# Side-chain substitutions in a minibinder against a methyltransferase

The target is methylated-DNA--[protein]-cysteine S-methyltransferase from Methanosarcinaceae.

Target sequence: MSTVRIDLLCQDFVKYISGRKRDFSEYDLDLSHLTEFEQMVLNETREIPYGETITYSELAKRIKKPRASQAVGKVLSKNPYPIVIPCHRVVSKSGLGGFGGGFNPQKLEEKKKLIELEKNYKKDKI

Starting binder sequence: QSRRLQPDIHEVLRYFTEFLLPIERPDIEELERWGRELSSILNDMHEAGGPTRRTRRRFRRLLREIRAEQ

Predicted structure:
Amino acid sequence: MSTVRIDLLCQDFVKYISGRKRDFSEYDLDLSHLTEFEQMVLNETREIPYGETITYSELAKRIKKPRASQAVGKVLSKNPYPIVIPCHRVVSKSGLGGFGGGFNPQKLEEKKKLIELEKNYKKDKI
Amino acid sequence: QSRRLQPDIHEVLRYFTEFLLPIERPDIEELERWGRELSSILNDMHEAGGPTRRTRRRFRRLLREIRAEQ
């Protein structure tokens, strides 16, 4: 199993934060300490394209556990590799309230900023 | 395990989200400089088998520089 290189990761994060599109899906991550369900959730989350979002219930459907949306949110709130596993791309339905993840205002502000950063990249002209 | 051969990726991610992501309209050259210094510190910690007095000092200095730009 290949290891994550710090140099490459730091360069990619600088570019990502500066508003450039980066694909983190090629990094090999060690998830072996997690349950099978946790691995299913996190691996499916890695498939969500840059600049897109889906709901917790849609993610639950994709892993063939359609009644597990709250459990999905719990897993994502403990995501060990934020941004590389893009848990910020999983959102609740508008107007329904309640996230499956944490309600820490600082984390919610970070999540909003990441979503907005990716949406604005699609309009970046240099 | 394979994660042990690299510095803790969680520290990289935490520092980027806590310190760099909040910066409004960051200067790209400064972001690149800070990223290179962070990468150097984390590689030195990895080679040393963990944090050292020198790497902790460099890291505190880096954080002060970043905060001064906010």

All structures and outcomes here are computed predictions, untested by experiment.

## Step 1: S2N, F16Y

Problem. Binder Ser2 grazes target Thr3, while Phe16, in helix 1, lies against target Cys10, Phe13, Val14 and Ile17. How do asparagine and tyrosine compare?

Solution. Predicted binding is weaker, so the start remains the parent sequence. Asn2 brushes target Arg5, and Tyr16 loses Ile17. Its hydroxyl may suit this nonpolar patch poorly.

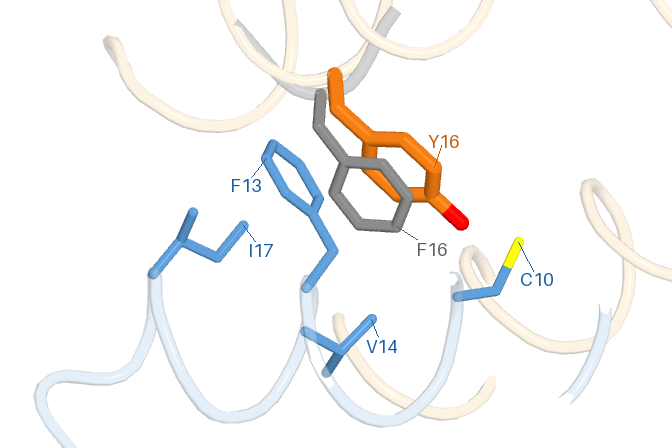
F16Y, with the old side chain gray, the new orange, and target Cys10, Phe13, Val14 and Ile17 blue. Only one of the repeated predictions is pictured each time, with dashes for its possible hydrogen bonds; a bond that most other predictions lack is treated as absent in the text.

## Step 2: F16V, T17N, L42W

Problem. Binder Phe16 covers that patch, Thr17 touches target Ile83, and Leu42, in helix 2, meets target Ile6. What happens when all three change?

Solution. The variant greatly underperforms in silico and is discarded. With no reliable placement, lost bulk at 16, added polarity at 17 and crowding at 42 remain guesses.

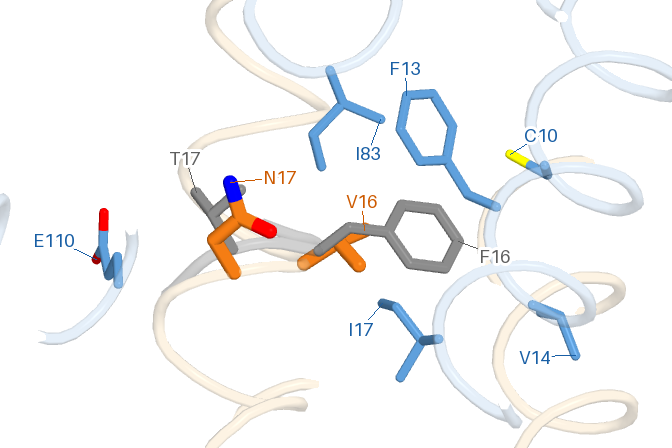
F16V and T17N overlaid on the earlier pose, near target Phe13, Ile17 and Ile83.

## Step 3: I9L, S39K

Problem. Binder Ile9 contacts target Leu9 and Tyr81; Ser39 touches target Cys10 and hydrogen-bonds to Asp7. Can leucine and lysine stand in?

Solution. The pair is predicted to be very damaging and is dropped. No dependable complex emerges. Although lysine complements aspartate in charge, it may be too long here.

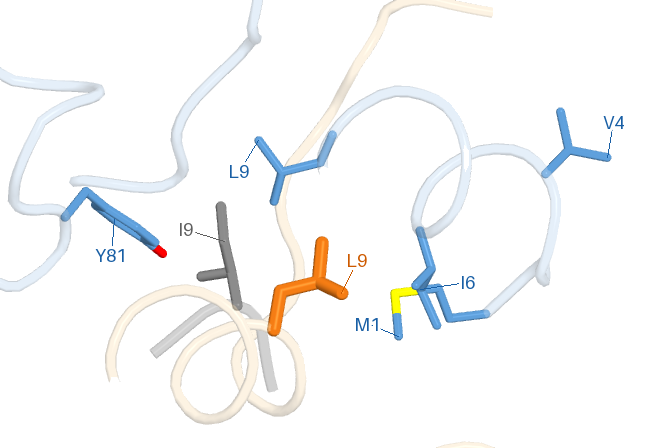
I9L beside target Ile6, Leu9 and Tyr81.

## Step 4: Q6S, L13Y

Problem. Gln6, in the binder's opening loop, touches target Val4; Leu13 sits against target Phe13, Tyr81 and Pro82. What follows from shrinking one and enlarging the other?

Solution. The modelled interface deteriorates, and the parent sequence stays. Ser6 grazes target Tyr81, while Tyr13 trades both aromatic partners for Ile83. Its larger ring may explain an accompanying shift of the binder.

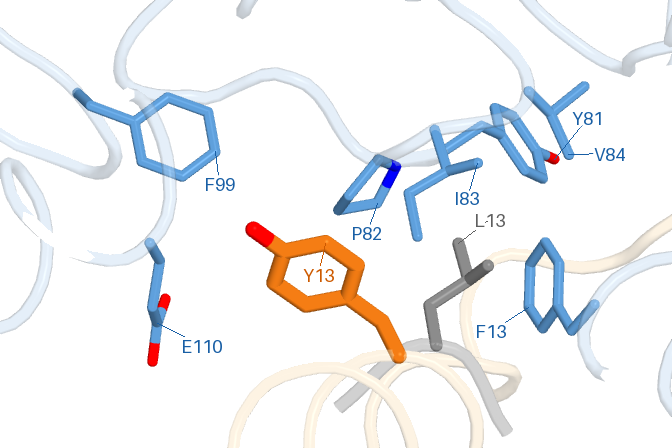
L13Y among target Phe13, Tyr81, Pro82 and Ile83.

## Step 5: L20V, I23D

Problem. Binder Leu20 rests on target Ile17, and Ile23, between the helices, brushes target Lys113. How do a shorter side chain and an acid fare?

Solution. Predicted affinity is higher, making this the parent sequence. Val20 only skims Ile17, but Asp23 forms a salt bridge with Lys113, despite nearby target Glu109. The binder shifts, pairing its Arg3 with target Glu26. These charge pairs may outweigh the lost packing.

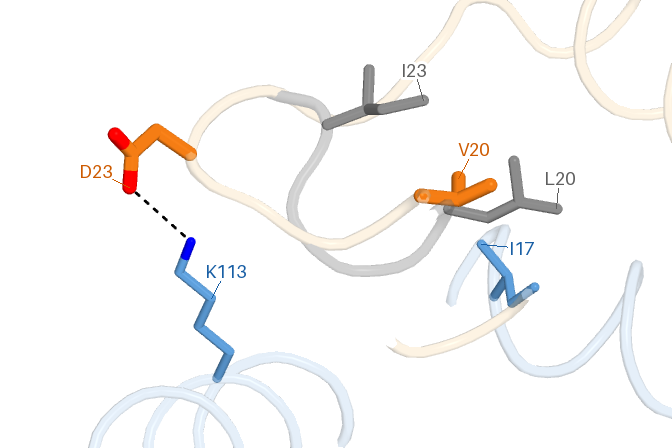
I23D and L20V near target Ile17 and Lys113, with the old binder overlaid on the new pose.

## Step 6: R4P, E18P, L21I

Problem. Binder Arg4 grazes target Asp28, and Glu18 abuts target Glu110. Leu21 contacts target Ile17 and Leu117, its backbone hydrogen-bonding to Lys113. What do two prolines and an isoleucine do?

Solution. Predicted binding is far weaker, and none is kept. The binder cannot be placed reliably. Proline lacks a backbone amide hydrogen, so Pro18 plausibly disrupts helix 1.

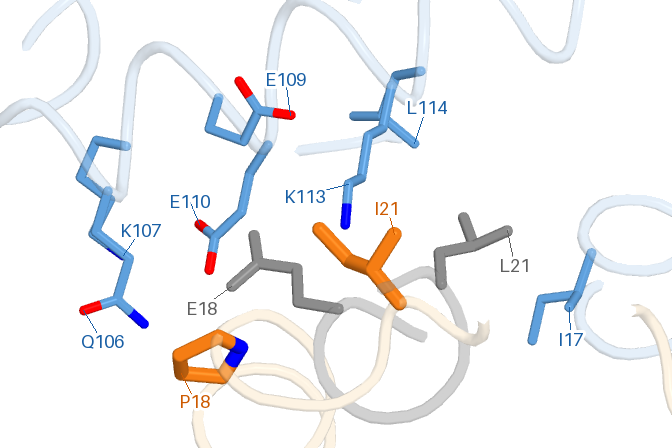
L21I and E18P overlaid on the earlier pose, near target Ile17, Glu110 and Lys113.

## Step 7: P7I, E18K, H46Y

Problem. Binder Pro7 skims target Tyr81, Glu18 faces the like-charged target Glu110, and His46 touches target Ile6. How does a charge reversal with two enlargements perform?

Solution. It underperforms badly in silico and is set aside. Lysine should relieve the repulsion, but there are no trustworthy contacts to explain the result.

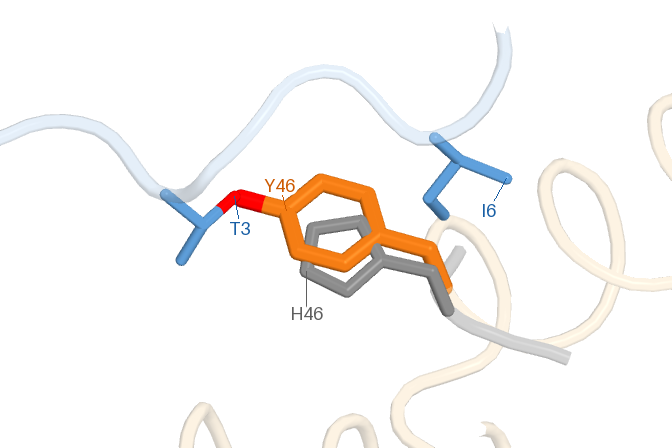
H46Y overlaid on the earlier pose, beside target Thr3 and Ile6.

## Step 8: R25Q, N43Q

Problem. Binder Arg25 hydrogen-bonds to the backbone of target Ser18; Asn43 bonds to target Asp7 and touches Ile6. Can glutamine fill both roles?

Solution. Predicted affinity is much lower, leaving the parent sequence unchanged. The binding mode is uncertain. Glutamine also donates hydrogen bonds, but its reach may not match either site.

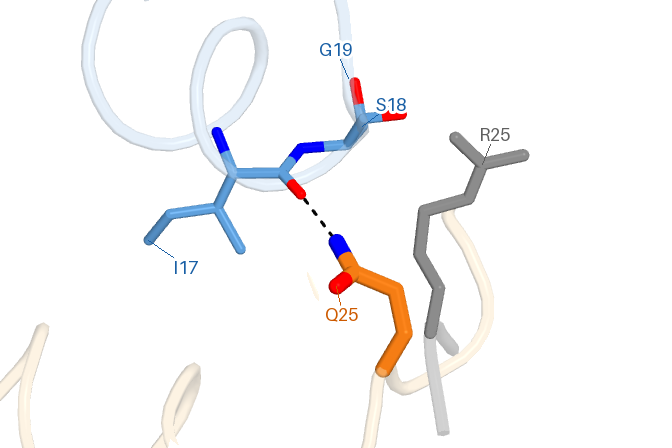
R25Q near target Ile17, Ser18 and Gly19.

## Step 9: F16L, P22A

Problem. Binder Phe16 now touches target Ile17, and the backbone of Pro22 hydrogen-bonds to target Lys113. What do leucine and alanine bring?

Solution. The modelled interface deteriorates sharply, and the pair is rejected. Leu16 reaches target Leu9, Cys10 and Phe13, but Ala22 loses the hydrogen bond. As the binder moves, its Leu5 and His10 also lose contacts, perhaps outweighing the new packing.

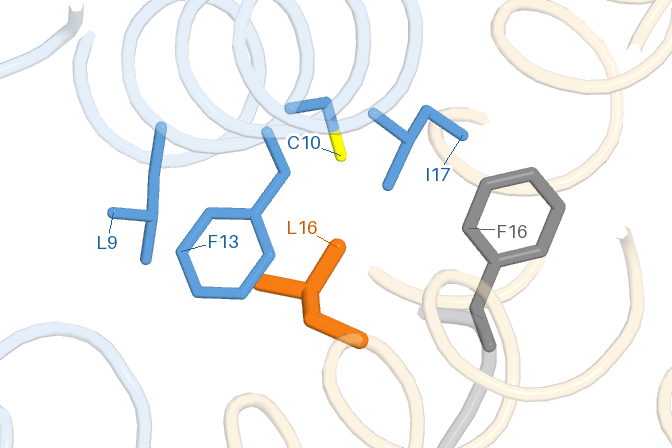
F16L among target Leu9, Cys10, Phe13 and Ile17.

## Step 10: H10R, P22V, I28E

Problem. Binder His10 lies against target Tyr81 and Pro82, bonding to the latter's backbone. Pro22 bonds to target Lys113, and Ile28 grazes target Ser18. What results from replacing them?

Solution. The set is predicted to be highly damaging and is dropped. In a shifted pose, Glu28 forms salt bridges with target Lys15 and Arg20, while Arg10 and Val22 find no lasting partner. The bridges apparently cannot repay the losses.

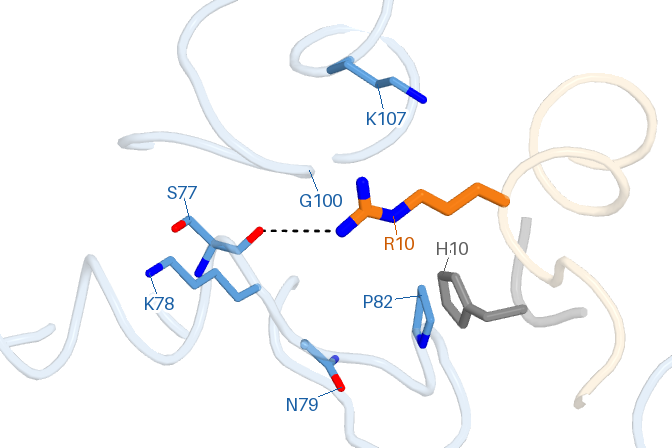
H10R near target Lys78, Asn79 and Pro82, with the old binder overlaid on the new pose.

## Step 11: Q1E, T17L

Problem. Binder Gln1 brushes target Arg5, and Thr17 contacts target Ile17 and Ile83. How do an acidic terminus and a more hydrophobic helix compare?

Solution. Predicted binding is weaker, so neither is retained. Glu1 has no stable contact, while Leu17 adds target Phe13 and Tyr16. The extra packing leaves the decline unexplained.

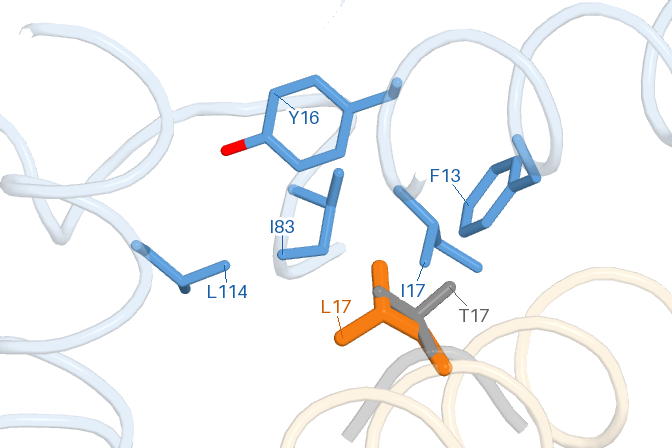
T17L among target Phe13, Tyr16, Ile17 and Ile83.

## Step 12: R3P, Q6T, P22A

Problem. Binder Arg3 pairs with target Glu26, touches Tyr27 and bonds backbone to backbone with Asp28. Binder Gln6 lacks a steady partner, and Pro22 bonds to target Lys113. What is the effect of changing all three?

Solution. The modelled interface improves, and all three enter the parent sequence. Pro3 gives up Glu26 but keeps Tyr27 and Asp28, Thr6 skims target Tyr81, and Ala22 retains the backbone bond. Proline may stiffen the loop favorably, though its effect is not isolated.

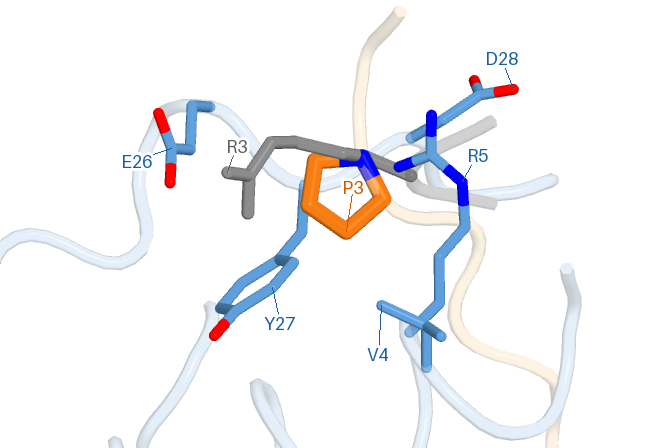
R3P beside target Glu26, Tyr27 and Asp28.

## Step 13: P3R, T17R, S39A

Problem. Binder Pro3 meets target Tyr27 and Asp28, Thr17 meets target Ile17 and Ile83, and Ser39 bonds to target Asp7. How do two arginines and an alanine fare?

Solution. Predicted affinity is far lower, and the parent sequence stands. Arg3 regains the salt bridge to target Glu26, but the binder shifts, Arg17 loses Ile17, and Ala39 loses Asp7. Charge on a nonpolar patch and the missing hydroxyl are both plausible costs.

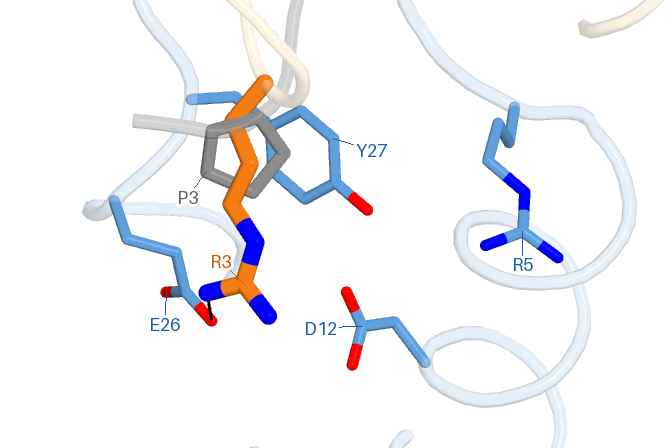
P3R beside target Glu26 and Tyr27.

## Step 14: E18D, L21S, N43G

Problem. Binder Glu18 lies near target Glu110, Leu21 against target Ile17 and Leu117, and Asn43 against target Thr3, Ile6 and Asp7. What happens when all three shrink?

Solution. The variant underperforms severely in silico and is discarded. It has no convincing placement. Serine probably sacrifices hydrophobic packing, while glycine removes a hydrogen-bonding side chain and may loosen helix 2.

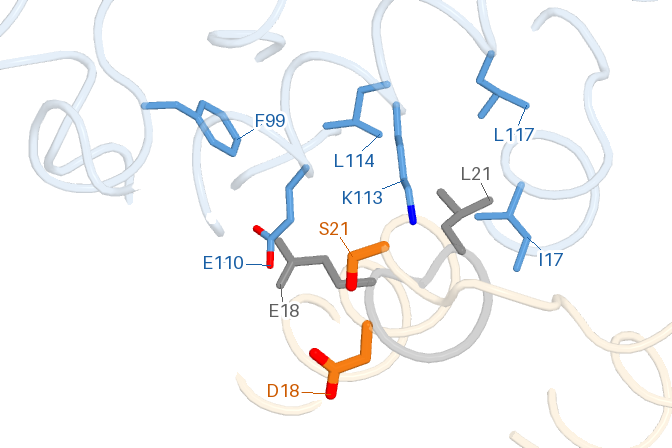
L21S and E18D near target Ile17, Glu110, Lys113 and Leu117.

## Step 15: T17L, R25T

Problem. Binder Thr17 touches target Ile17 and Ile83; Arg25 bonds to the backbone of target Ser18 but sits near the positive Lys122. How do leucine and threonine perform?

Solution. The pair is predicted to be damaging and is not kept. Leu17 adds target Phe13, Thr25 disengages, and binder Pro3 loses its backbone bond. As in step 11, leucine may fit less well than its contacts suggest.

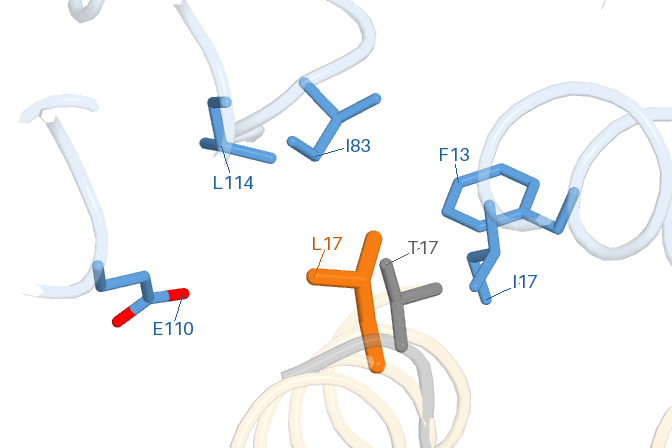
T17L near target Phe13, Ile17 and Ile83.

## Step 16: T17N, E18W

Problem. Binder Thr17 still contacts the two target isoleucines, and Glu18 neighbors target Glu110. What do an amide and a large ring do?

Solution. Predicted binding is much weaker, and both are dropped. No clear pose forms, as in step 2, which also includes Asn17. Its amide may suit the isoleucines poorly, though tryptophan could contribute.

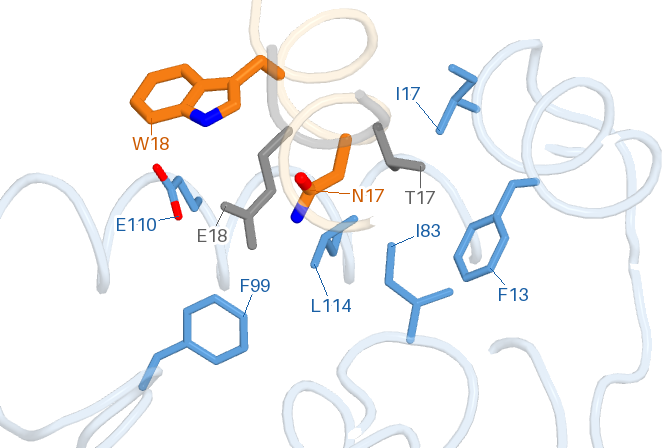
T17N and E18W near target Ile17, Ile83 and Glu110.

## Step 17: F16Y, L31E

Problem. Binder Phe16 touches target Ile17, and Leu31, in helix 2, covers target Val14, Ile17 and Ser18. What follows from adding a hydroxyl and a charge?

Solution. The modelled interface deteriorates greatly, so the parent sequence remains. Tyr16 keeps Ile17, but Glu31 loses it. Stripping water from a carboxylate beside Val14 is probably costly, and tyrosine may add a penalty.

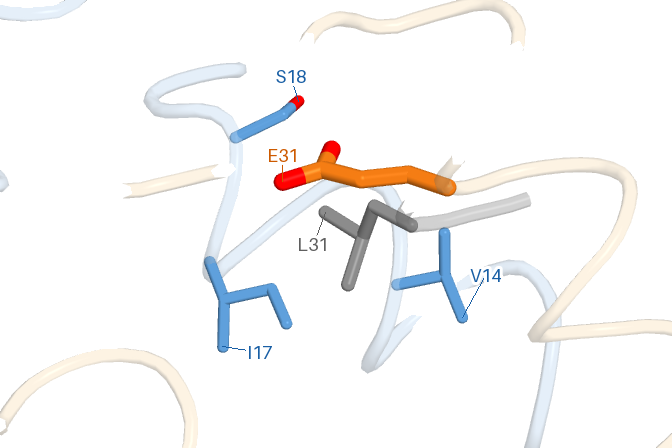
L31E against target Val14, Ile17 and Ser18.

## Step 18: F16L, D23I

Problem. Binder Phe16 rests on target Ile17, while Asp23 now has no consistent partner. How do two aliphatic side chains compare?

Solution. The variant outperforms the parent sequence in silico and replaces it. Leu16 contacts target Leu9, Cys10 and Phe13, Ile23 takes over Ile17, and the binder shifts, gaining contacts through its opening loop. Leu16 and Ala22 fare badly in step 9, so context seems decisive: Ile23 may cover the surface that position 16 vacates.

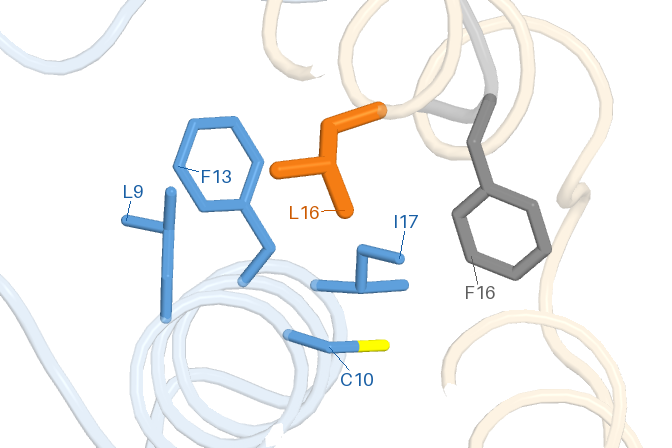
F16L among target Leu9, Cys10, Phe13 and Ile17.

## Carried forward: R3P, Q6T, F16L, L20V, P22A

The step 18 design is the best overall, with far stronger predicted binding than the start. Position 23 is back to its original isoleucine.

Final binder sequence: QSPRLTPDIHEVLRYLTEFVLAIERPDIEELERWGRELSSILNDMHEAGGPTRRTRRRFRRLLREIRAEQ

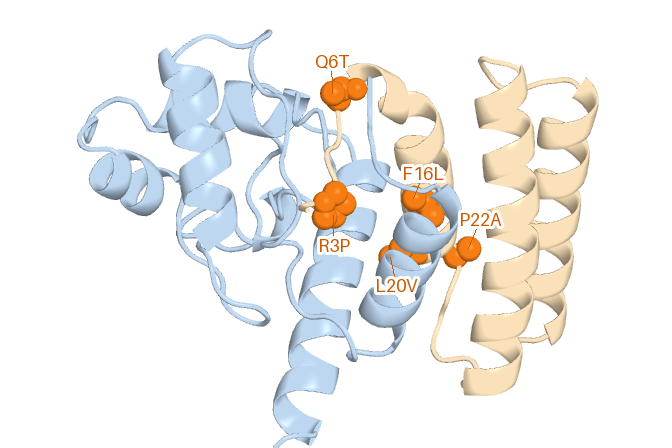
The final complex, with the target pale blue, the binder pale orange, and side chains differing from the start as orange spheres.

## What this target wants from a binder

The predictions favor medium-sized nonpolar side chains over the target's Cys10, Phe13, Val14, Ile17, Tyr81 and Ile83. Binder Leu13, Leu16, Val20, Ile23 and Leu31 supply them, with a small threonine at 17. Binder Leu21 extends this face to target Leu114, and Leu42 to target Ile6.

The binder's opening loop adds backbone hydrogen bonds from Pro3, Arg4 and Leu5 to target Thr3, Asp28 and Asp30, with Leu5 nestled among hydrophobic residues. Salt bridges join binder Arg4 to target Asp28 and Asp30, Glu24 to target Lys113, and Glu32 to target Arg20.

Because substitutions come in groups, single-position preferences are inferences. The predictions favor keeping binder Arg25, Ser39 and Asn43, although their earlier hydrogen bonds are absent from the final model. They disfavor tyrosine at 13 or 16, larger or more polar residues at 17, charge at 31, and proline or glycine in mid-helix. Extra contacts alone do not ensure higher predicted affinity, since the whole binder can shift and lose others.